Side-chain substitutions in a minibinder against a Dysgonomonas acetyltransferase

The target is ribosomal-protein-serine acetyltransferase from Dysgonomonas: MIEVTDDITLYPLSVDDIFKIFNTLNEEREYMREWLPFVDTTQDAEDTGNYVRYVLQTGEQQFTIYYKDKFVGLAGFKDVDKDNHKTEIGYWLSQHAQGKGIMTQTVRRLLEYAFDEMEMNRVQIKVAINNKKSRNIPEKLGFEVEGIERDGELLVDNEYTDIAVYSLLKREYKK

The starting binder is a helical minibinder of 73 residues: GPKLDLSPDYDKMSSWKIKLVILRIAYEYKEYLGPDSEPYRELMELIERLFEEGKLSEAEKEEVVEGVNRILR

This is the structural model for those sequences.
């Protein structure tokens, strides 16, 4: 368990999260699929179960986010490179939890975890260039836009999107 | 009470699919009765055993079905 604020708590992803995650993605599919193509390949709870199984088998650190004791989303680390001390943070948030600063505070806490506990030197966040809500998170936290991955992701409408690559270095974090 | 309907056929299901059915039942009990309820805790203990055992034999699948039905009565 990681406390972020009095109202925001993170829990390590576990198998008893499968149905709450699937139900949220399935209920909010039309909202989520615009920027999260994996939502269209998540058609039943087994698809979510396979993802959770992958996370547990690989040891990837993913967290469920609770706001006032209600599940609201997921955030965590991927592509952990222990040799070069770098990782990536990914996240999504329920539509009903938007506009409350939840993800900004969550990612701020995960930066502390990445730099202090995981001993990372570099954290990156990749966001579709037109996804303004998601881009606001690294921008508020002082990340730099390093570049653009042209046609970096294929979206659900068979249209490619450019991906903005944000990064933050350990020496930039606590100053 | 009645057996909880775990269809489809257990003898044709993979161990992972059996685990997912039990996890669904546990999730429903957690949402309805809370995380401290005895059915939820017993189902999660059964799930932990399934995860550690790997693939289930046909005898183990039957034992699991009987265990789930016992917990839910």

The site on the target is mostly helical and draws on two stretches of sequence. One supplies V15, D16, I18, F19, K20 and N23, next to the loop residue S14; the other supplies A45, E46, G49, V52, R53 and L56. Every structure and outcome described here is computed, and none has been measured.

In the starting model, the binder's first helix makes most of the contact. Its W16 lies against target G49 and R53 and hydrogen-bonds to N50, its K17 meets target E46, and its L20 touches target I18 and E46. Binder L23, R24 and Y27 gather around target F19, while binder K30 sits near the like charge of target K20. From the second helix, Y40 and M44 reach target D16. Each mutant is built on, and compared with, the best design so far, called the baseline.

1. Does K17->H compromise predicted recognition of the target? Yes, recognition is compromised in the model. Binder K17 rests against target E46, whereas the mutant cannot be placed reliably on the target. Histidine is shorter than lysine and mostly neutral, so it is probably a poorer partner for the acidic side chain. K17 stays.

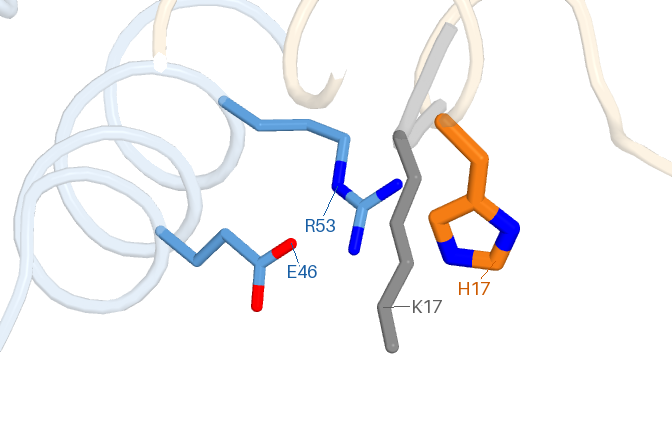
Binder K17->H near target E46 and R53, with the old side chain in gray, the new one in orange and the target's residues in blue. Only one of the repeated predictions is pictured each time, with dashes for its possible hydrogen bonds; the discussion ignores those that don't recur across predictions.

2. In which direction does R24->V shift predicted affinity? Downward; affinity likely drops. Binder R24 lies against the ring of target F19, and with valine no clear binding arrangement emerges. Arginine offers a long aliphatic stem and a flat end group, both suited to an aromatic surface that the short, branched valine may fail to reach. The baseline is unchanged.

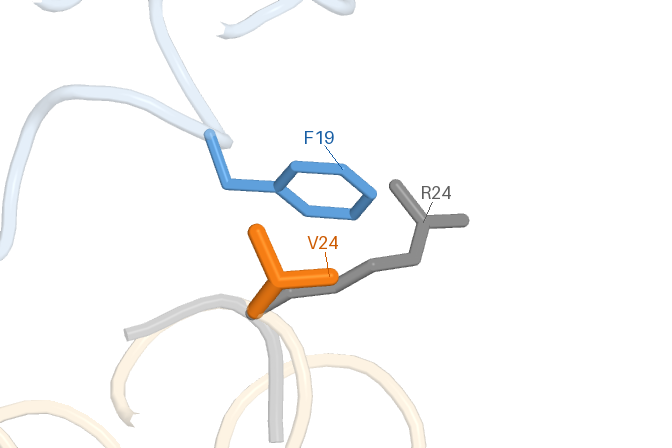
Binder R24->V beside target F19.

3. Is L20->Q expected to increase the binder's affinity for the target? No; a decrease is expected. Binder L20 spans the two stretches of the site by touching target I18 and E46, but the glutamine mutant's position is uncertain. A likely reason is that a polar amide is costly to bury against the hydrocarbon side chain of I18. The substitution is dropped.

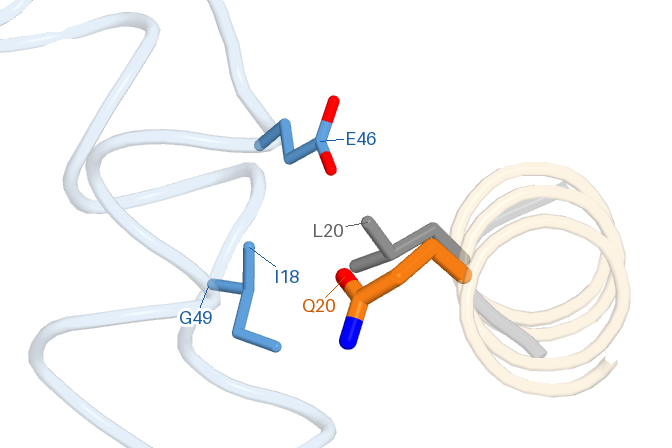
Binder L20->Q, laid onto the earlier design's pose, with target I18, E46 and G49.

4. True or false: relative to the baseline, L20->N/Y40->E would favor binding in the model? False; the pair is predicted to disfavor binding. In the baseline, binder L20 contacts target I18 and E46, and binder Y40 hydrogen-bonds to target D16. The mutant has no dependable placement. Asparagine removes nonpolar surface, and glutamate could repel D16, but this mutant cannot separate the two effects. Neither substitution is kept.

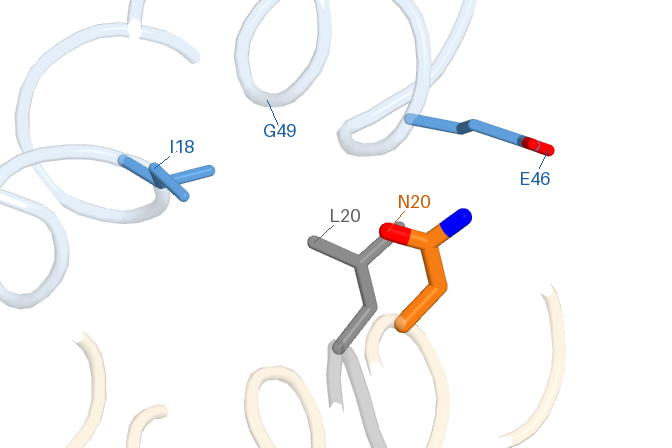
Binder L20->N, overlaid on the earlier design's pose, with target I18, E46 and G49.

5. Does R24->A compromise modelled recognition of the target? Yes, recognition is predicted to suffer. Alanine cuts away most of the side chain that meets target F19, and the model no longer settles on a bound position. Since valine also falls short, the inference is that binder position 24 needs reach that a small nonpolar residue cannot supply. R24 remains.

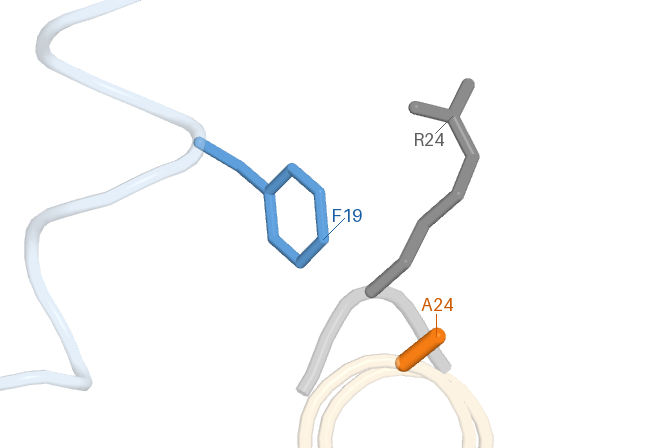
Binder R24->A next to target F19.

6. Which way does L23->F move predicted affinity? Upward; affinity likely rises by a large margin. Binder L23 touches target V15 and F19, and phenylalanine keeps both while adding D16. The binder also shifts on the site: its W16 gains target V15 and I18, its Y27 gains target N23, and its K30 is no longer close to target K20. In exchange, binder W16 loses its hydrogen bond to target N50, and binder L20 loses contact with target E46. The larger ring plausibly fits the nonpolar patch better, with part of the benefit coming from the new seating. This mutant becomes the baseline.

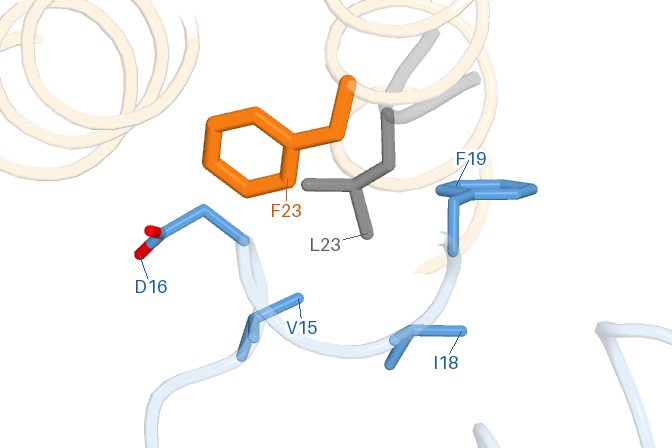
Binder L23->F among target V15, D16, I18 and F19.

7. Is L20->N expected to increase affinity on this baseline? No; a large decrease is expected. Binder L20 now only grazes target V15, I18 and F19, yet asparagine leaves the complex without a trustworthy arrangement. Such light contacts do not by themselves explain the size of the loss. Together with the glutamine result, it suggests that these nonpolar surroundings tolerate an amide poorly. The baseline stands.

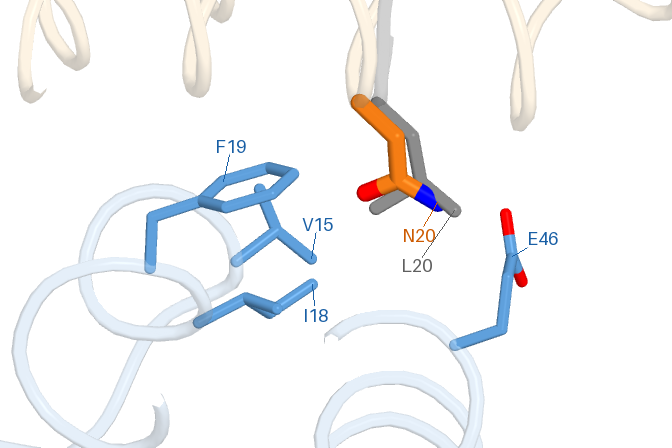
Binder L20->N with target V15, I18, F19 and E46.

8. True or false: Y27->W is predicted to favor binding relative to the baseline? True; computed binding improves. Binder Y27 lies against target F19, K20 and N23 and hydrogen-bonds to N23. Tryptophan keeps the same neighbors without the hydrogen bond. Its broader ring may cover them more fully, although the contacts alone do not account for the gain. W27 is carried forward.

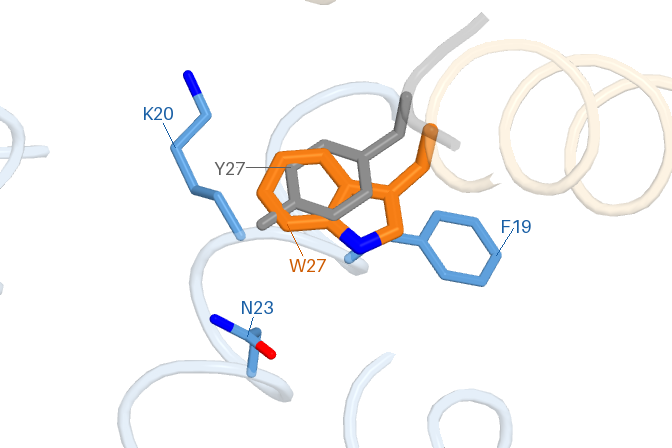
Binder Y27->W beside target F19, K20 and N23.

9. Does L20->F/W27->Y compromise predicted recognition of the target? No, recognition improves in the model. Binder L20 rests on target I18 in the baseline, whereas F20 reaches I18, F19, A45 and E46. At binder position 27, tyrosine keeps target F19 and K20 but gives up N23. Because tyrosine is restored, this design differs from mutant 6 only at position 20, and it outranks mutant 8, which had already beaten mutant 6. That points to F20 as the source of the gain, probably because its ring bridges both stretches of the site. Both substitutions enter the baseline.

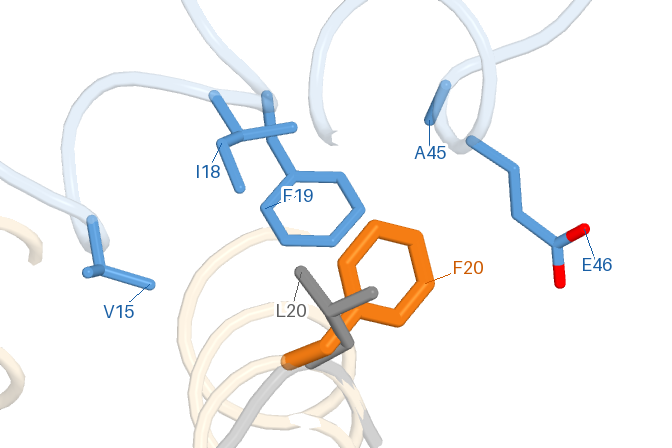
Binder L20->F among target V15, I18, F19, A45 and E46.

10. In which direction does W16->Y/F23->L shift predicted affinity? Downward; affinity likely drops sharply. Binder W16 covers target V15, I18, G49, V52 and R53, and binder F23 covers target V15, D16 and F19. With both side chains made smaller, no convincing complex forms in the model. Undoing the helpful substitution at position 23 is a reasonable suspect, but this mutant alone cannot assign the blame. Both substitutions are discarded.

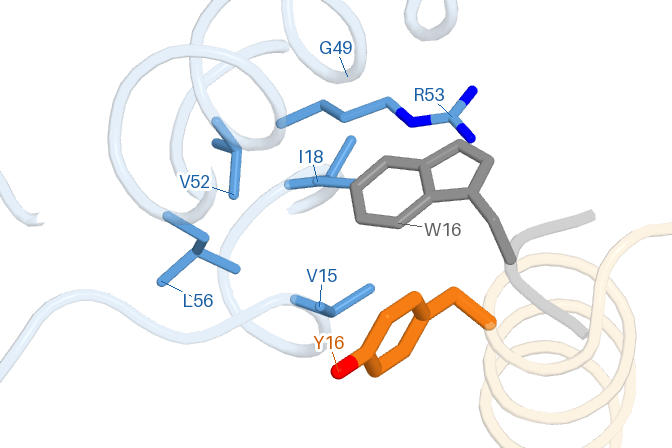
Binder W16->Y, laid onto the earlier design's pose, with target V15, I18, G49, V52, R53 and L56.

11. Is F20->I expected to raise affinity for the target? No; a large decrease is expected. Where binder F20 touches target I18, F19, A45 and E46, isoleucine keeps only F19. Binder W16 also loses target I18 and G49, and a new hydrogen bond from binder Y27 to target N23 does not compensate. Being nonpolar seems insufficient here, since the shorter, branched side chain apparently cannot span the gap that the ring fills. F20 stays.

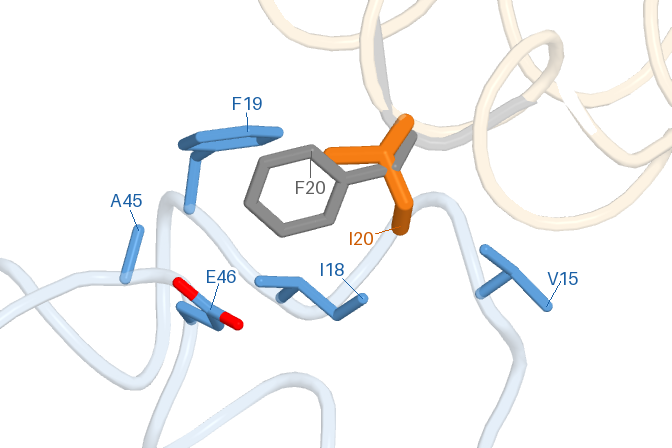
Binder F20->I with target V15, I18, F19, A45 and E46.

12. True or false: compared with the baseline, W16->Q/R70->H would favor modelled binding? False; the pair is predicted to disfavor binding strongly. Binder W16 lies across target V15, I18, G49, V52 and R53, while R70, on the binder's third helix, forms a salt bridge with target D16. The mutant's placement is unresolved. Glutamine gives up a broad aromatic face and histidine gives up a dependable positive charge, so either or both could be responsible. Neither is adopted.

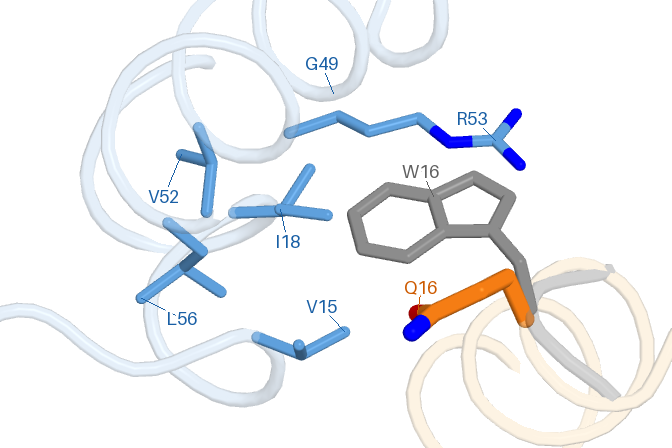
Binder W16->Q, overlaid on the earlier design's pose, with target V15, I18, G49, V52, R53 and L56.

13. Does W16->Y alone compromise predicted recognition of the target? No, recognition is essentially unaffected in the model. Tyrosine retains target V15, I18 and R53 but loses G49 and V52, while binder Y27 gains a hydrogen bond to target N23. A smaller aromatic ring therefore appears adequate at position 16. This also implicates F23->L in the loss seen with mutant 10, by itself or in combination with the tyrosine. With no clear gain, the baseline keeps W16.

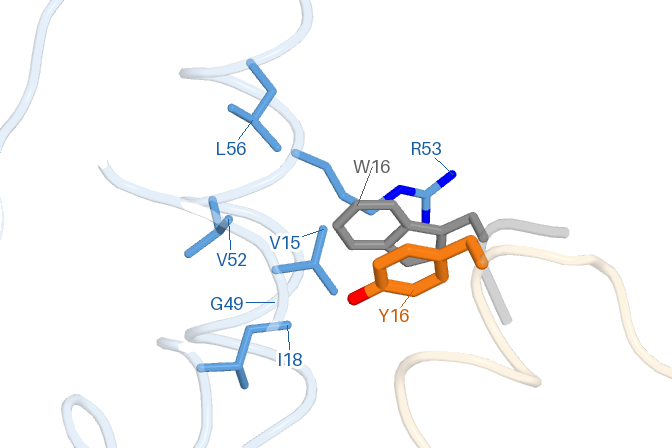
Binder W16->Y near target V15, I18, G49, V52, R53 and L56.

14. Which way does I71->M shift predicted affinity? Downward; affinity likely drops. I71, on the binder's third helix, sits against target D16, and methionine does the same, so the contacts do not explain the result. One possibility is that the more flexible methionine costs more to hold in place. I71 is retained.

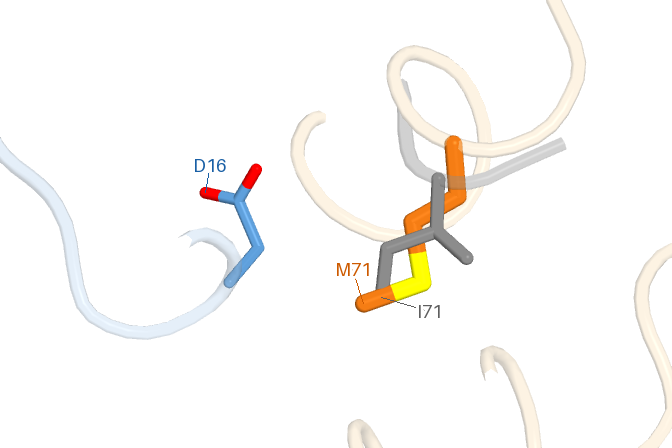
Binder I71->M beside target D16.

15. Is G67->D expected to increase the binder's affinity? No; a large decrease is expected. Binder G67, also on the third helix, makes only glancing contact with target D16, and the aspartate mutant finds no reliable position on the target. The substitution adds both bulk and negative charge next to an acidic residue, so crowding, repulsion or both are plausible causes. G67 stays.

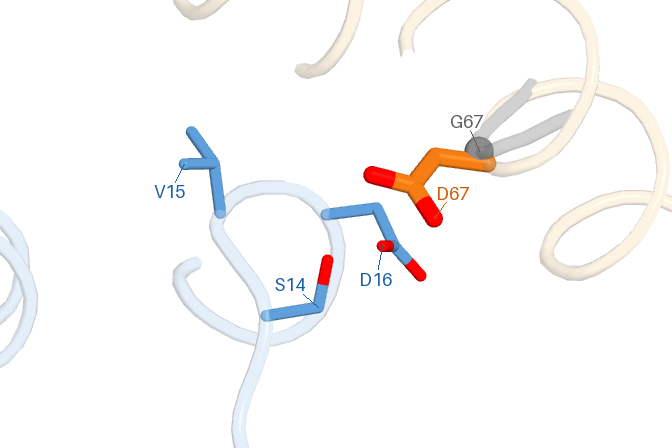
Binder G67->D, laid onto the earlier design's pose, with target S14, V15 and D16.

The best design overall is mutant 9: GPKLDLSPDYDKMSSWKIKFVIFRIAYEYKEYLGPDSEPYRELMELIERLFEEGKLSEAEKEEVVEGVNRILR

It differs from the start by L20->F/L23->F, since position 27 has returned to tyrosine. Its interface is modelled with confidence, and it is predicted to bind far better than the starting design.

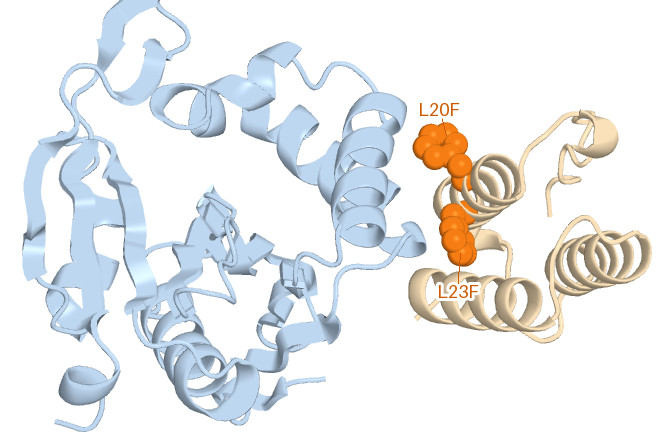
The whole final complex, with the target in pale blue, the binder in pale orange and the side chains that differ from the start as orange spheres.

The predictions favor a row of aromatic side chains along the binder's first helix, laid over target V15, I18 and F19. Phenylalanine does best among the residues tried at binder position 20, where it joins the two stretches of the site, and at position 23, where it covers target V15, D16 and F19. The ends of the row allow more choice. Binder position 16 accepts tryptophan or tyrosine about equally. Position 27 also accepts either, with tryptophan ahead when position 20 is leucine and untested alongside F20.

Around this core, the predictions favor long, positively charged binder residues: K17, which forms a salt bridge with target E46 in the final model, and R24, which lies against target F19. Near target D16, they favor glycine over aspartate at binder position 67 and isoleucine over methionine at 71. Binder R70 adds a salt bridge to D16, though its contribution is never tested alone. The choices to avoid, on these predictions, are an amide or isoleucine at binder position 20, a return to leucine at 23, histidine at 17, small side chains at 24, and an acidic residue facing target D16.